Scientist: The target is the carrier domain of the non-reducing polyketide synthase ausA from Penicillium brasilianum.

Target sequence: SSNGDDLRTVQAMLSELLGIPTSEIPASASLADVGVDSLMNTEVLSEIKNRFQVVITKSELTAIEDVGALVQRIFPGR

Starting nanobody, numbered sequentially along the chain: QVQLQESGGGLVQAGGSLRLSCAASGRITRFYQMGWYRQAPGKERELVATIRIGGSTNYADSVRGRFTIARDNAKNTVYLQMNSLNPEDTAVYYCNALRYEYRDGTVDDYWGQGTQVTVSS

Predicted complex (target, then binder):
């Protein structure tokens, strides 16, 4: 996939989980600011595993600064 | 399946302050916008203040500088600090929460039952 396609894919997942429009989820948005916090971590990690077959630990997720960094973790080699 | 519960309303003298709270409970735990509307008898419901999940706020002109909205995303709770109240602020205040549904592009809205604020002179 292209970098733009990868971003859009992660944005769609987050929009479905968090109930926010994708326009509120730019690559530069912090995960905390869009609502990915300790209450959501398990659900987000489970969805990443189910959709992308990528296992991310809770420690890794809390260290990821923004949506763009999450995209790179899910789709590395960019 | 979402319930919005307001608290903190009451009777206050002009010049006074009140702090309203609204907690969301139920199966839906995230809302991209929460806020407050008010309705005085015989008038249409009007916007008071909103806050986005990222912290961006919007205020009606009539309350700007006197009211402050804040939210605690972890608790799904929104607060309205109301200072320098005057009799024209008398109204039922309603909590509102918005959720975007990605699958069909619609916005679902949820409303509380309202809490009365009465400002006496």
């Amino acid at each position: 996939s292209s970098n733009g396609d990868d971003l859009r894919t992660v944005q769609a997942m987050l929009s479905e989980l968090l109930g926010i429009p994708t326009s509120e989820i730019p690559a530069s948005a912090s995960l905390a600011d869009v609502g990915v916090d300790s209450l959501m971590n398990t659900e987000v990690l489970s969805e990443i595993k189910n959709r992308f077959q990528v296992v991310i630990t809770k420690s890794e997720l809390t260290a990821i600064e923004d949506v763009g960094a999450l995209v790179q973790r899910i789709f590395p080699g960019r | 399946q979402v319930q919005l519960q307001e608290s903190g309303g009451g009777l206050v003298q002009a010049g006074g302050s009140l702090r309203l709270s609204c907690a969301a409970s139920g199966r839906i735990t995230r809302f991209y916008q929460m806020g407050w509307y008010r309705q005085a008898p015989g008038k249409e419901r009007e916007l008071v203040a909103t806050i986005r999940i990222g912290g961006s706020t919007n205020y009606a002109d009539s309350v700007r500088g006197r009211f402050t909205i804040a939210r605690d995303n972890a608790k799904n709770t929104v607060y309205l600090q109301m200072n320098s109240l005057n009799p024209e602020d008398t109204a039922v205040y309603y909590c509102n929460a918005l959720r975007y549904e990605y699958r069909d592009g619609t916005v679902d809205d949820y409303w509380g039952q309202g809490t009365q604020v009465t400002v006496s002179s």

Colleague: However plausible they seem, all the structures and binding effects here are computed, not measured.

Scientist: What does Val107Phe do in the binder's CDR3?

Colleague: Predicted binding is stronger. Valine has no lasting contact with the target, whereas the longer phenylalanine reaches target Pro21. Aromatic rings sit well against proline, which may explain the gain. Binder Tyr32 also picks up contact with target Glu24. This variant becomes the template, the design that further edits build on.

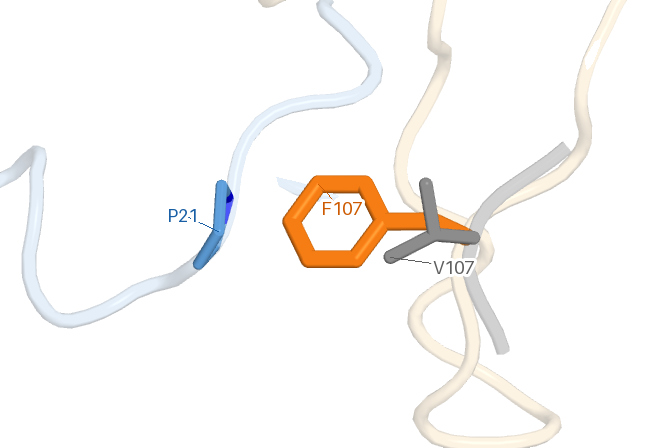
Val107Phe beside target Pro21, with the old side chain gray, the new one orange and target residues blue. Only one of the repeated predictions is pictured each time, with dashes for its possible hydrogen bonds; only those that persist from model to model count as bonds in the text.

Scientist: And Phe31Ile, in CDR1?

Colleague: It is a much poorer predicted binder, with no reliable placement on the target. The phenylalanine only grazes target Leu18, so its contacts don't explain the loss. Perhaps it supports the shape of CDR1. We keep it.

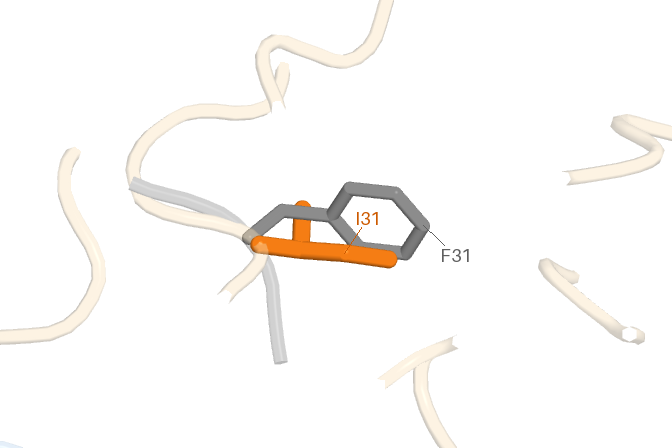
Phe31Ile laid onto the template's pose, with no target residue close enough to draw.

Scientist: How does Tyr100Ser in CDR3 fare?

Colleague: It brings a large predicted loss, and the binding position becomes uncertain. Tyr100 lies against target Ile20 and Pro21, while its backbone hydrogen-bonds to that of target Gly19. Serine could in principle make the same backbone bond, so the missing ring is the likelier cause.

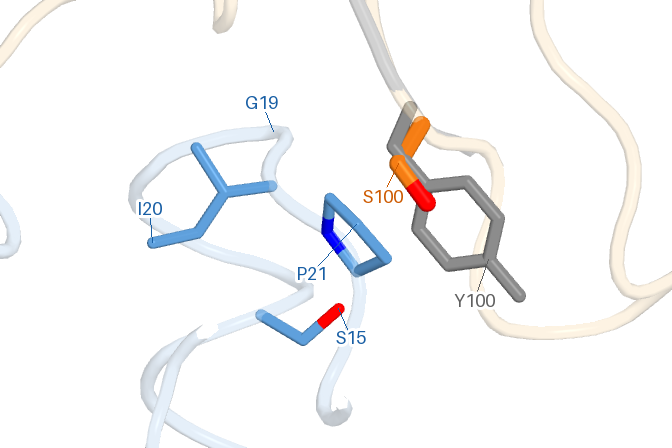
Tyr100Ser with target Ser15, Gly19, Ile20 and Pro21.

Scientist: What about Tyr32Met in CDR1?

Colleague: That is expected to reduce affinity sharply. Tyr32 rests against target Ile20, Pro21 and Glu24, and the variant has no dependable bound arrangement. Methionine is hydrophobic but flexible, and probably cannot replace a flat ring with a polar tip.

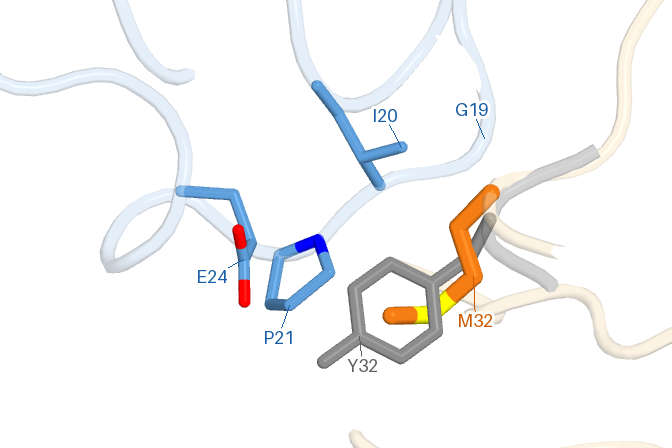
Tyr32Met with target Gly19, Ile20, Pro21 and Glu24.

Scientist: Does Thr29Ser, also in CDR1, change anything?

Colleague: Predicted binding is essentially unchanged. Both small side chains just brush target Met40, so threonine's extra methyl seems to contribute little. Binder Ile53 gains contact with target Gly35, without evident benefit. The template stays as it is.

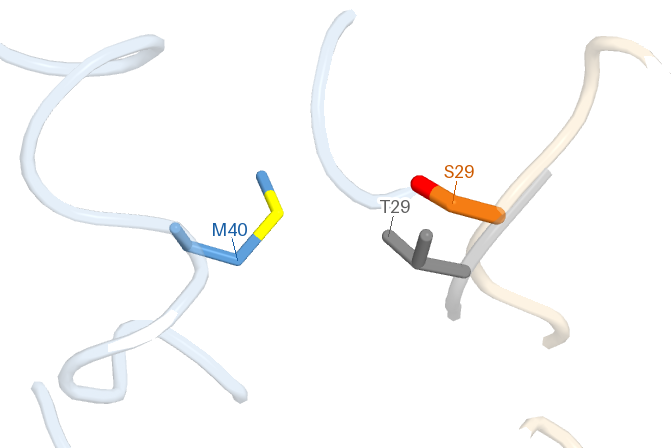
Thr29Ser near target Met40.

Scientist: And Thr29Arg?

Colleague: This is expected to enhance affinity, and it becomes the template. Arginine lightly touches target Leu39 as well as Met40. The contact between binder Ile53 and target Gly35 appears again, but serine gives that too. Longer reach or positive charge may help on this acidic target, though such faint contacts leave the reason open.

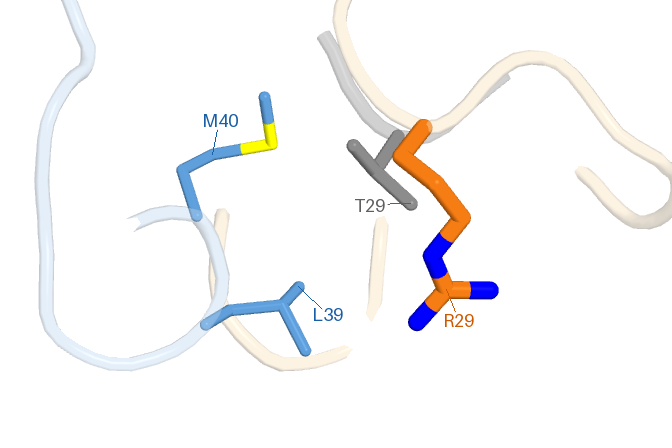
Thr29Arg with target Leu39 and Met40.

Scientist: What happens with Tyr32Lys + Arg52Gly + Gly54Ala + Arg99His, across the CDRs?

Colleague: Predicted binding is far weaker, and no trustworthy complex emerges. In the template, Tyr32 now hydrogen-bonds to target Glu24, and Arg99 bonds to the backbone of target Glu16 and leans on Gly19. Binder Arg52 and Gly54 only skim target Glu24 and Asp33, respectively. Losing the tyrosine is suspect, given the methionine result, but the edits cannot be separated.

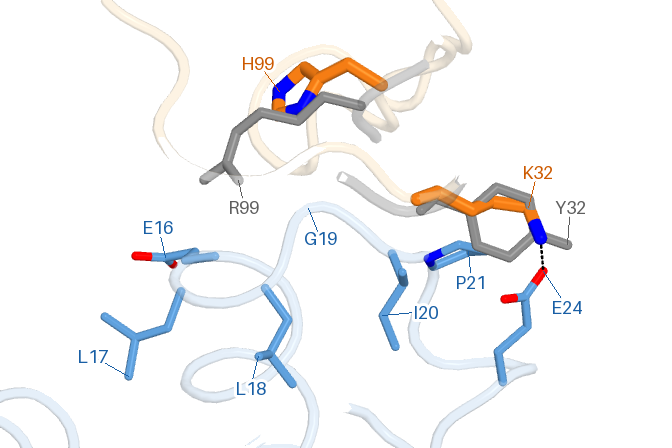
Tyr32Lys and Arg99His with the target's Glu16 to Pro21 stretch and Glu24.

Scientist: How about Tyr100Asp?

Colleague: It is expected to be a much weaker binder, with no settled position on the target. The tyrosine covers target Gly19, Ile20 and Pro21, a largely nonpolar patch that would poorly accommodate a carboxylate. Since neutral serine also loses heavily, removing the ring may be enough to explain it.

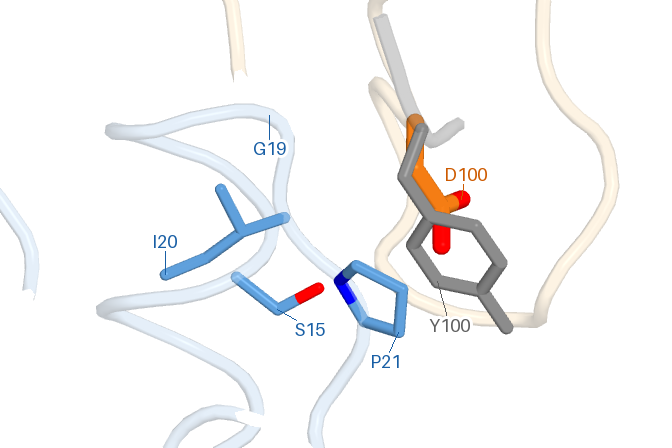
Tyr100Asp laid onto the template's pose, with target Ser15, Gly19, Ile20 and Pro21.

Scientist: What comes of Gln33Glu + Arg99Phe + Tyr102Phe + Phe107Ile, in CDR1 and CDR3?

Colleague: The predicted loss is large, and the variant cannot be placed with confidence. Binder Gln33 has no regular target contact, but the other edits remove Arg99's hydrogen-bonding group, the Phe107 ring on target Pro21, and the hydroxyl of Tyr102. That tyrosine spans target Ala12, Ser15, Glu16 and Thr22. Any of these changes could contribute.

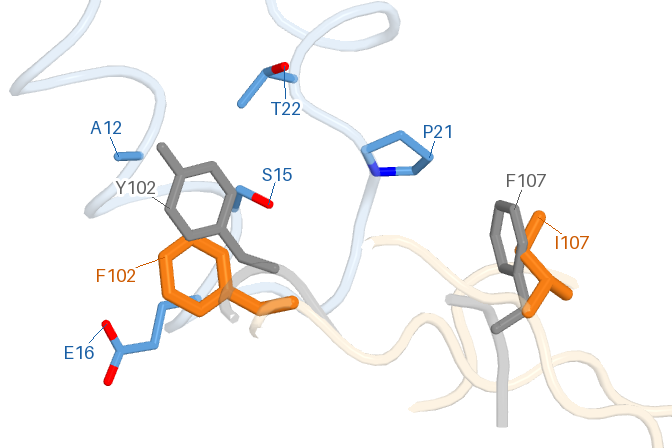
Tyr102Phe and Phe107Ile with target Ala12, Ser15, Glu16, Pro21 and Thr22.

Scientist: And Phe31Ile + Arg52Leu + Gly54Tyr + Arg99Ala?

Colleague: Expected affinity falls steeply, leaving the binding arrangement unresolved. Alanine cannot reproduce Arg99's side-chain bond to the target backbone, and the CDR2 edits put hydrophobic bulk near target Glu24 and Asp33. But Phe31Ile is very costly alone, so we learn little about the others.

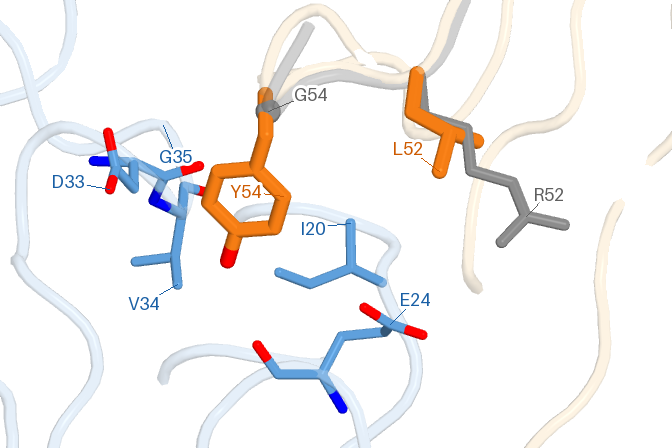
Gly54Tyr and Arg52Leu laid onto the template's pose, with target Ile20, Glu24, Asp33, Val34 and Gly35.

Scientist: What about Ile28Thr + Ser56Asp + Glu101Asn + Tyr102Trp, spread over the CDRs?

Colleague: Together they make a far poorer predicted binder, with no convincing fit. Of the replaced residues, only Tyr102 consistently touches the target, along the helix bearing Ala12, Ser15 and Glu16 and at Thr22. Tryptophan may fit badly there, but the other edits could also disturb the binder's loops.

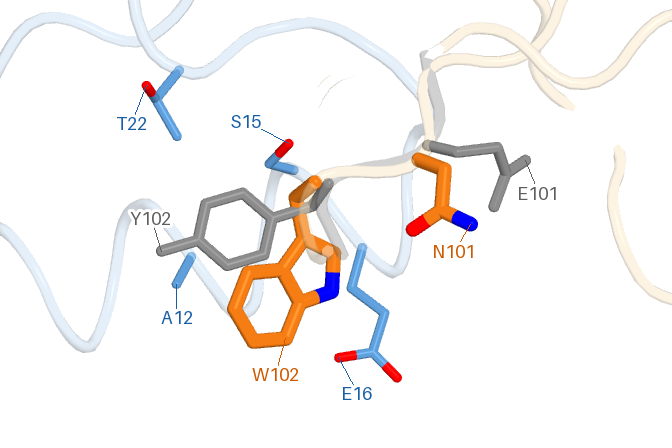
Tyr102Trp and Glu101Asn with target Ala12, Ser15, Glu16 and Thr22.

Scientist: How does Arg52Lys + Leu98Lys + Asp104Arg + Thr106Ser, in CDR2 and CDR3, turn out?

Colleague: It gives a predicted gain and becomes the template. None of the new side chains holds a steady target contact, and Arg52's faint touch on target Glu24 disappears. Instead, the unedited binder Arg103 forms a salt bridge with target Glu16, although it also comes near the like-charged target Arg51. The edits may reposition CDR3, or their added positive charge may suit the acidic surface. No single edit can take the credit.

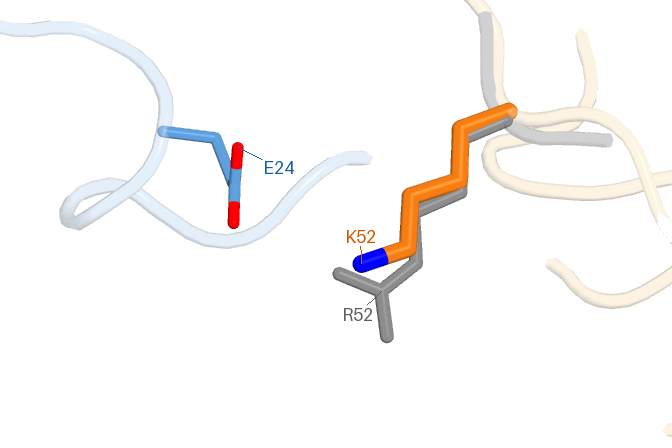
Arg52Lys near target Glu24.

Scientist: What does Gly54Ala do by itself in CDR2?

Colleague: Expected affinity stays about level. Glycine hardly meets target Asp33, while alanine's methyl rests against it. There is apparently room, but a methyl beside a charged residue may offer little. The template keeps glycine.

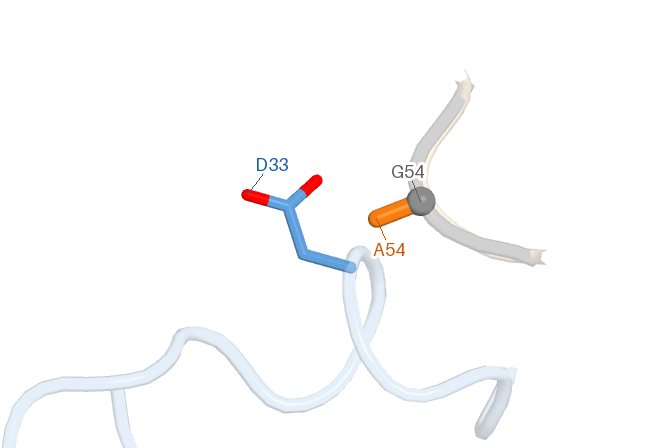
Gly54Ala beside target Asp33.

Scientist: And Arg29Lys?

Colleague: It makes no clear difference to predicted binding. In the current template, Arg29 hydrogen-bonds to the backbone of target Leu39, while lysine merely brushes Met40. That bond therefore looks dispensable, and the length and positive charge these residues share may matter more. Arginine stays.

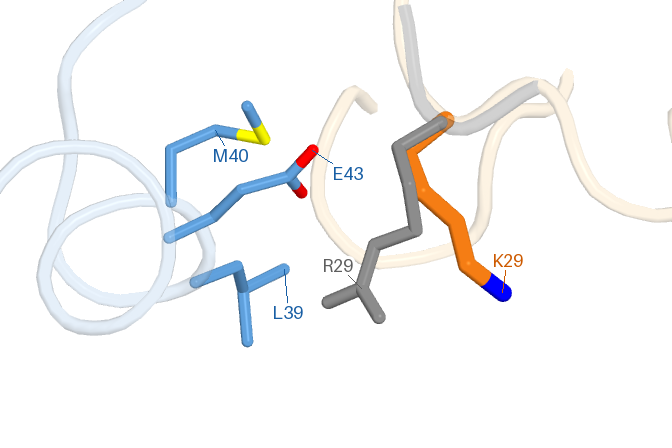
Arg29Lys with target Leu39, Met40 and Glu43.

Scientist: What about Arg99Phe alone, in CDR3?

Colleague: Predicted binding is weaker. Arg99 here hydrogen-bonds to the backbones of target Glu16 and Leu17, at the end of a helix where exposed carbonyls welcome donors. Phenylalanine still lies against target Gly19 but cannot make those bonds, which probably explains the loss. Binder Arg30 also loses contact with target Leu18. We keep Arg99.

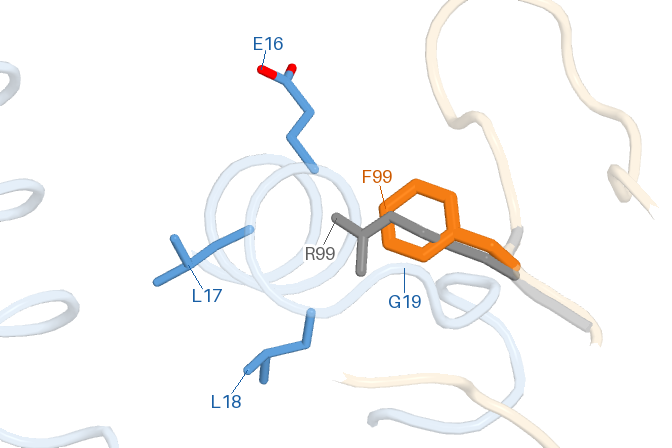
Arg99Phe with target Glu16, Leu17, Leu18 and Gly19.

Scientist: How does Arg29Ile + Arg30Leu + Tyr100Asp + Arg103Tyr do, in CDR1 and CDR3?

Colleague: It is expected to reduce affinity greatly, and no credible placement remains. Binder Arg30 normally lies along target Leu18 and Met40, hydrogen-bonds to the Gly35 backbone and forms a salt bridge with Asp37. Leucine offers only the nonpolar part of that chemistry. The groups linking binder Arg29 to target Leu39 and binder Arg103 to target Glu16 go too. Still, Tyr100Asp could account for the result by itself.

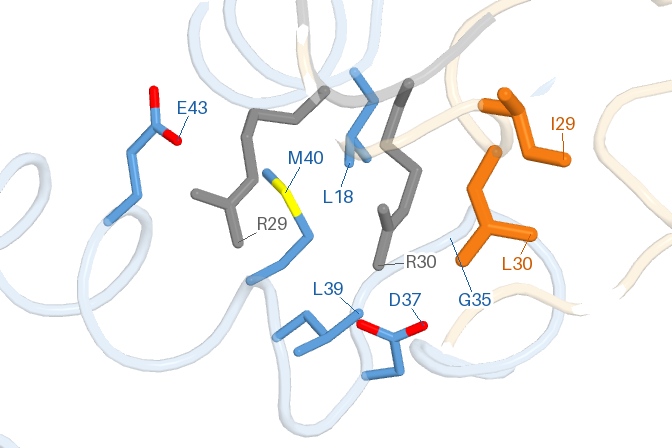
Arg30Leu and Arg29Ile laid onto the template's pose, with target Leu18, Gly35, Asp37, Leu39, Met40 and Glu43.

Scientist: And Arg30Gly + Tyr32Thr + Arg99Ser + Tyr102Ser, in the same loops?

Colleague: This is expected to be a far weaker binder, and where it would sit is unclear. Each edit shrinks a well-engaged side chain: Arg30 at target Asp37, Tyr32 at target Ile20, Pro21 and Glu24, and Arg99 and Tyr102 around target Glu16. Much of the packing and polar bonding presumably goes at once, so the cost cannot be apportioned.

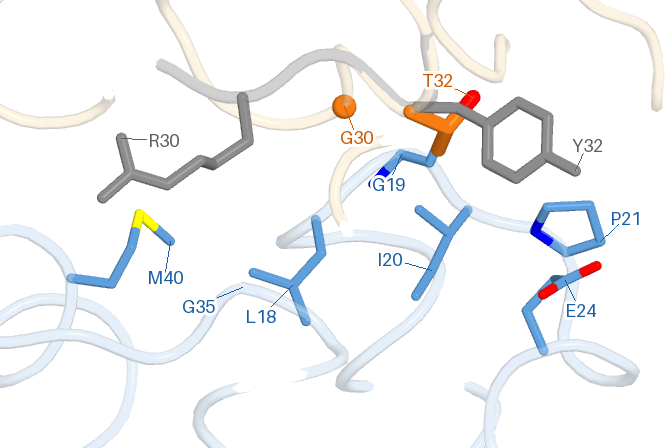
Tyr32Thr and Arg30Gly with target Leu18 to Pro21, Glu24, Gly35 and Met40.

Scientist: What does Tyr102Asn do in CDR3?

Colleague: It causes a large predicted loss. Asparagine keeps contact with target Ser15 but gives up Ala12, Glu16 and Thr22, and binder Arg99 loses its bond to the backbone of target Leu17. A small polar group seems unable to cover this helical surface or steady the neighboring contacts.

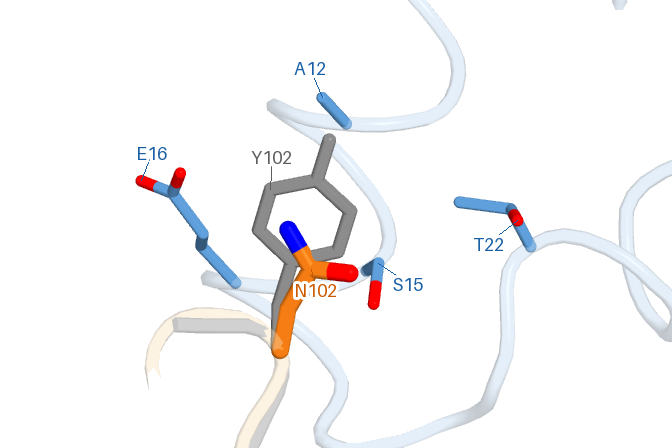
Tyr102Asn with target Ala12, Ser15, Glu16 and Thr22.

Scientist: And Tyr102Trp on its own?

Colleague: It is a poorer predicted binder, though the drop is smaller than with asparagine. Tryptophan retains target Ala12, Ser15 and Glu16 but misses Thr22. Binder Arg103 no longer sits near target Arg51, yet any relief from repulsion is not enough. A ring seems useful here, with tyrosine's shape fitting better, so the template stands.

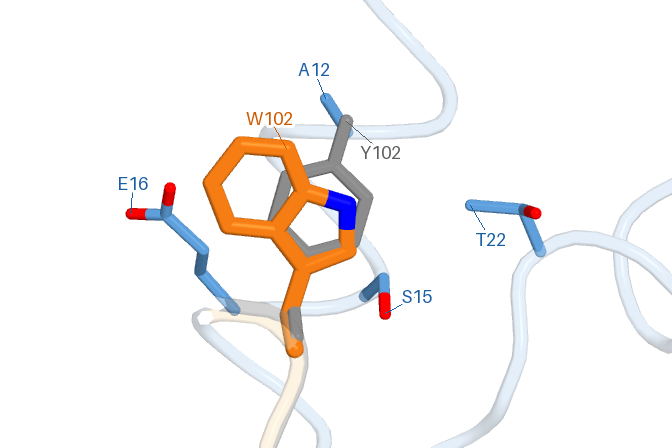
Tyr102Trp with target Ala12, Ser15, Glu16 and Thr22.

Scientist: Which design comes out best overall?

Colleague: The one carrying Thr29Arg + Arg52Lys + Leu98Lys + Asp104Arg + Thr106Ser + Val107Phe. Its predicted binding is much stronger than the starting nanobody's, though confidence in the modelled interface is only moderate.

Final sequence: QVQLQESGGGLVQAGGSLRLSCAASGRIRRFYQMGWYRQAPGKERELVATIKIGGSTNYADSVRGRFTIARDNAKNTVYLQMNSLNPEDTAVYYCNAKRYEYRRGSFDDYWGQGTQVTVSS

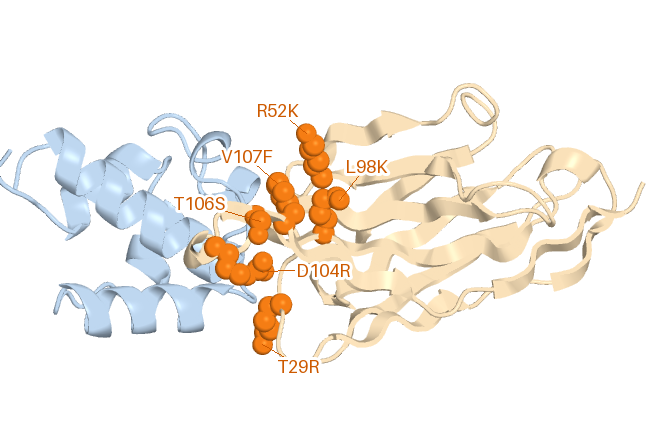
The final complex, with the target pale blue, the binder pale orange and side chains that differ from the start as orange spheres.

Scientist: So what does this target want from a binder?

Colleague: The predictions favor aromatic rings around the target's Gly19, Ile20 and Pro21 loop, supplied by binder Tyr32, Tyr100 and Phe107. Tyr100 also pairs with the loop's backbone, and Tyr32 hydrogen-bonds to target Glu24. Against the neighboring helix, they prefer tyrosine at binder position 102 to either asparagine or tryptophan.

Around those rings they favor long, positive side chains. Binder Arg99 bonds to the backbone of target Glu16 and Leu17, and arginine or lysine serves at binder position 29. Binder Arg30 and Arg103 form salt bridges with target Asp37 and Glu16, respectively, and binder Ile53 covers target Val34 and Gly35, though none of these is tested by a single edit.

The predictions argue against taking the ring from binder position 32, 100 or 102, removing the hydrogen-bond donors at 99, or assuming that a residue with little target contact, such as Phe31, is free to change.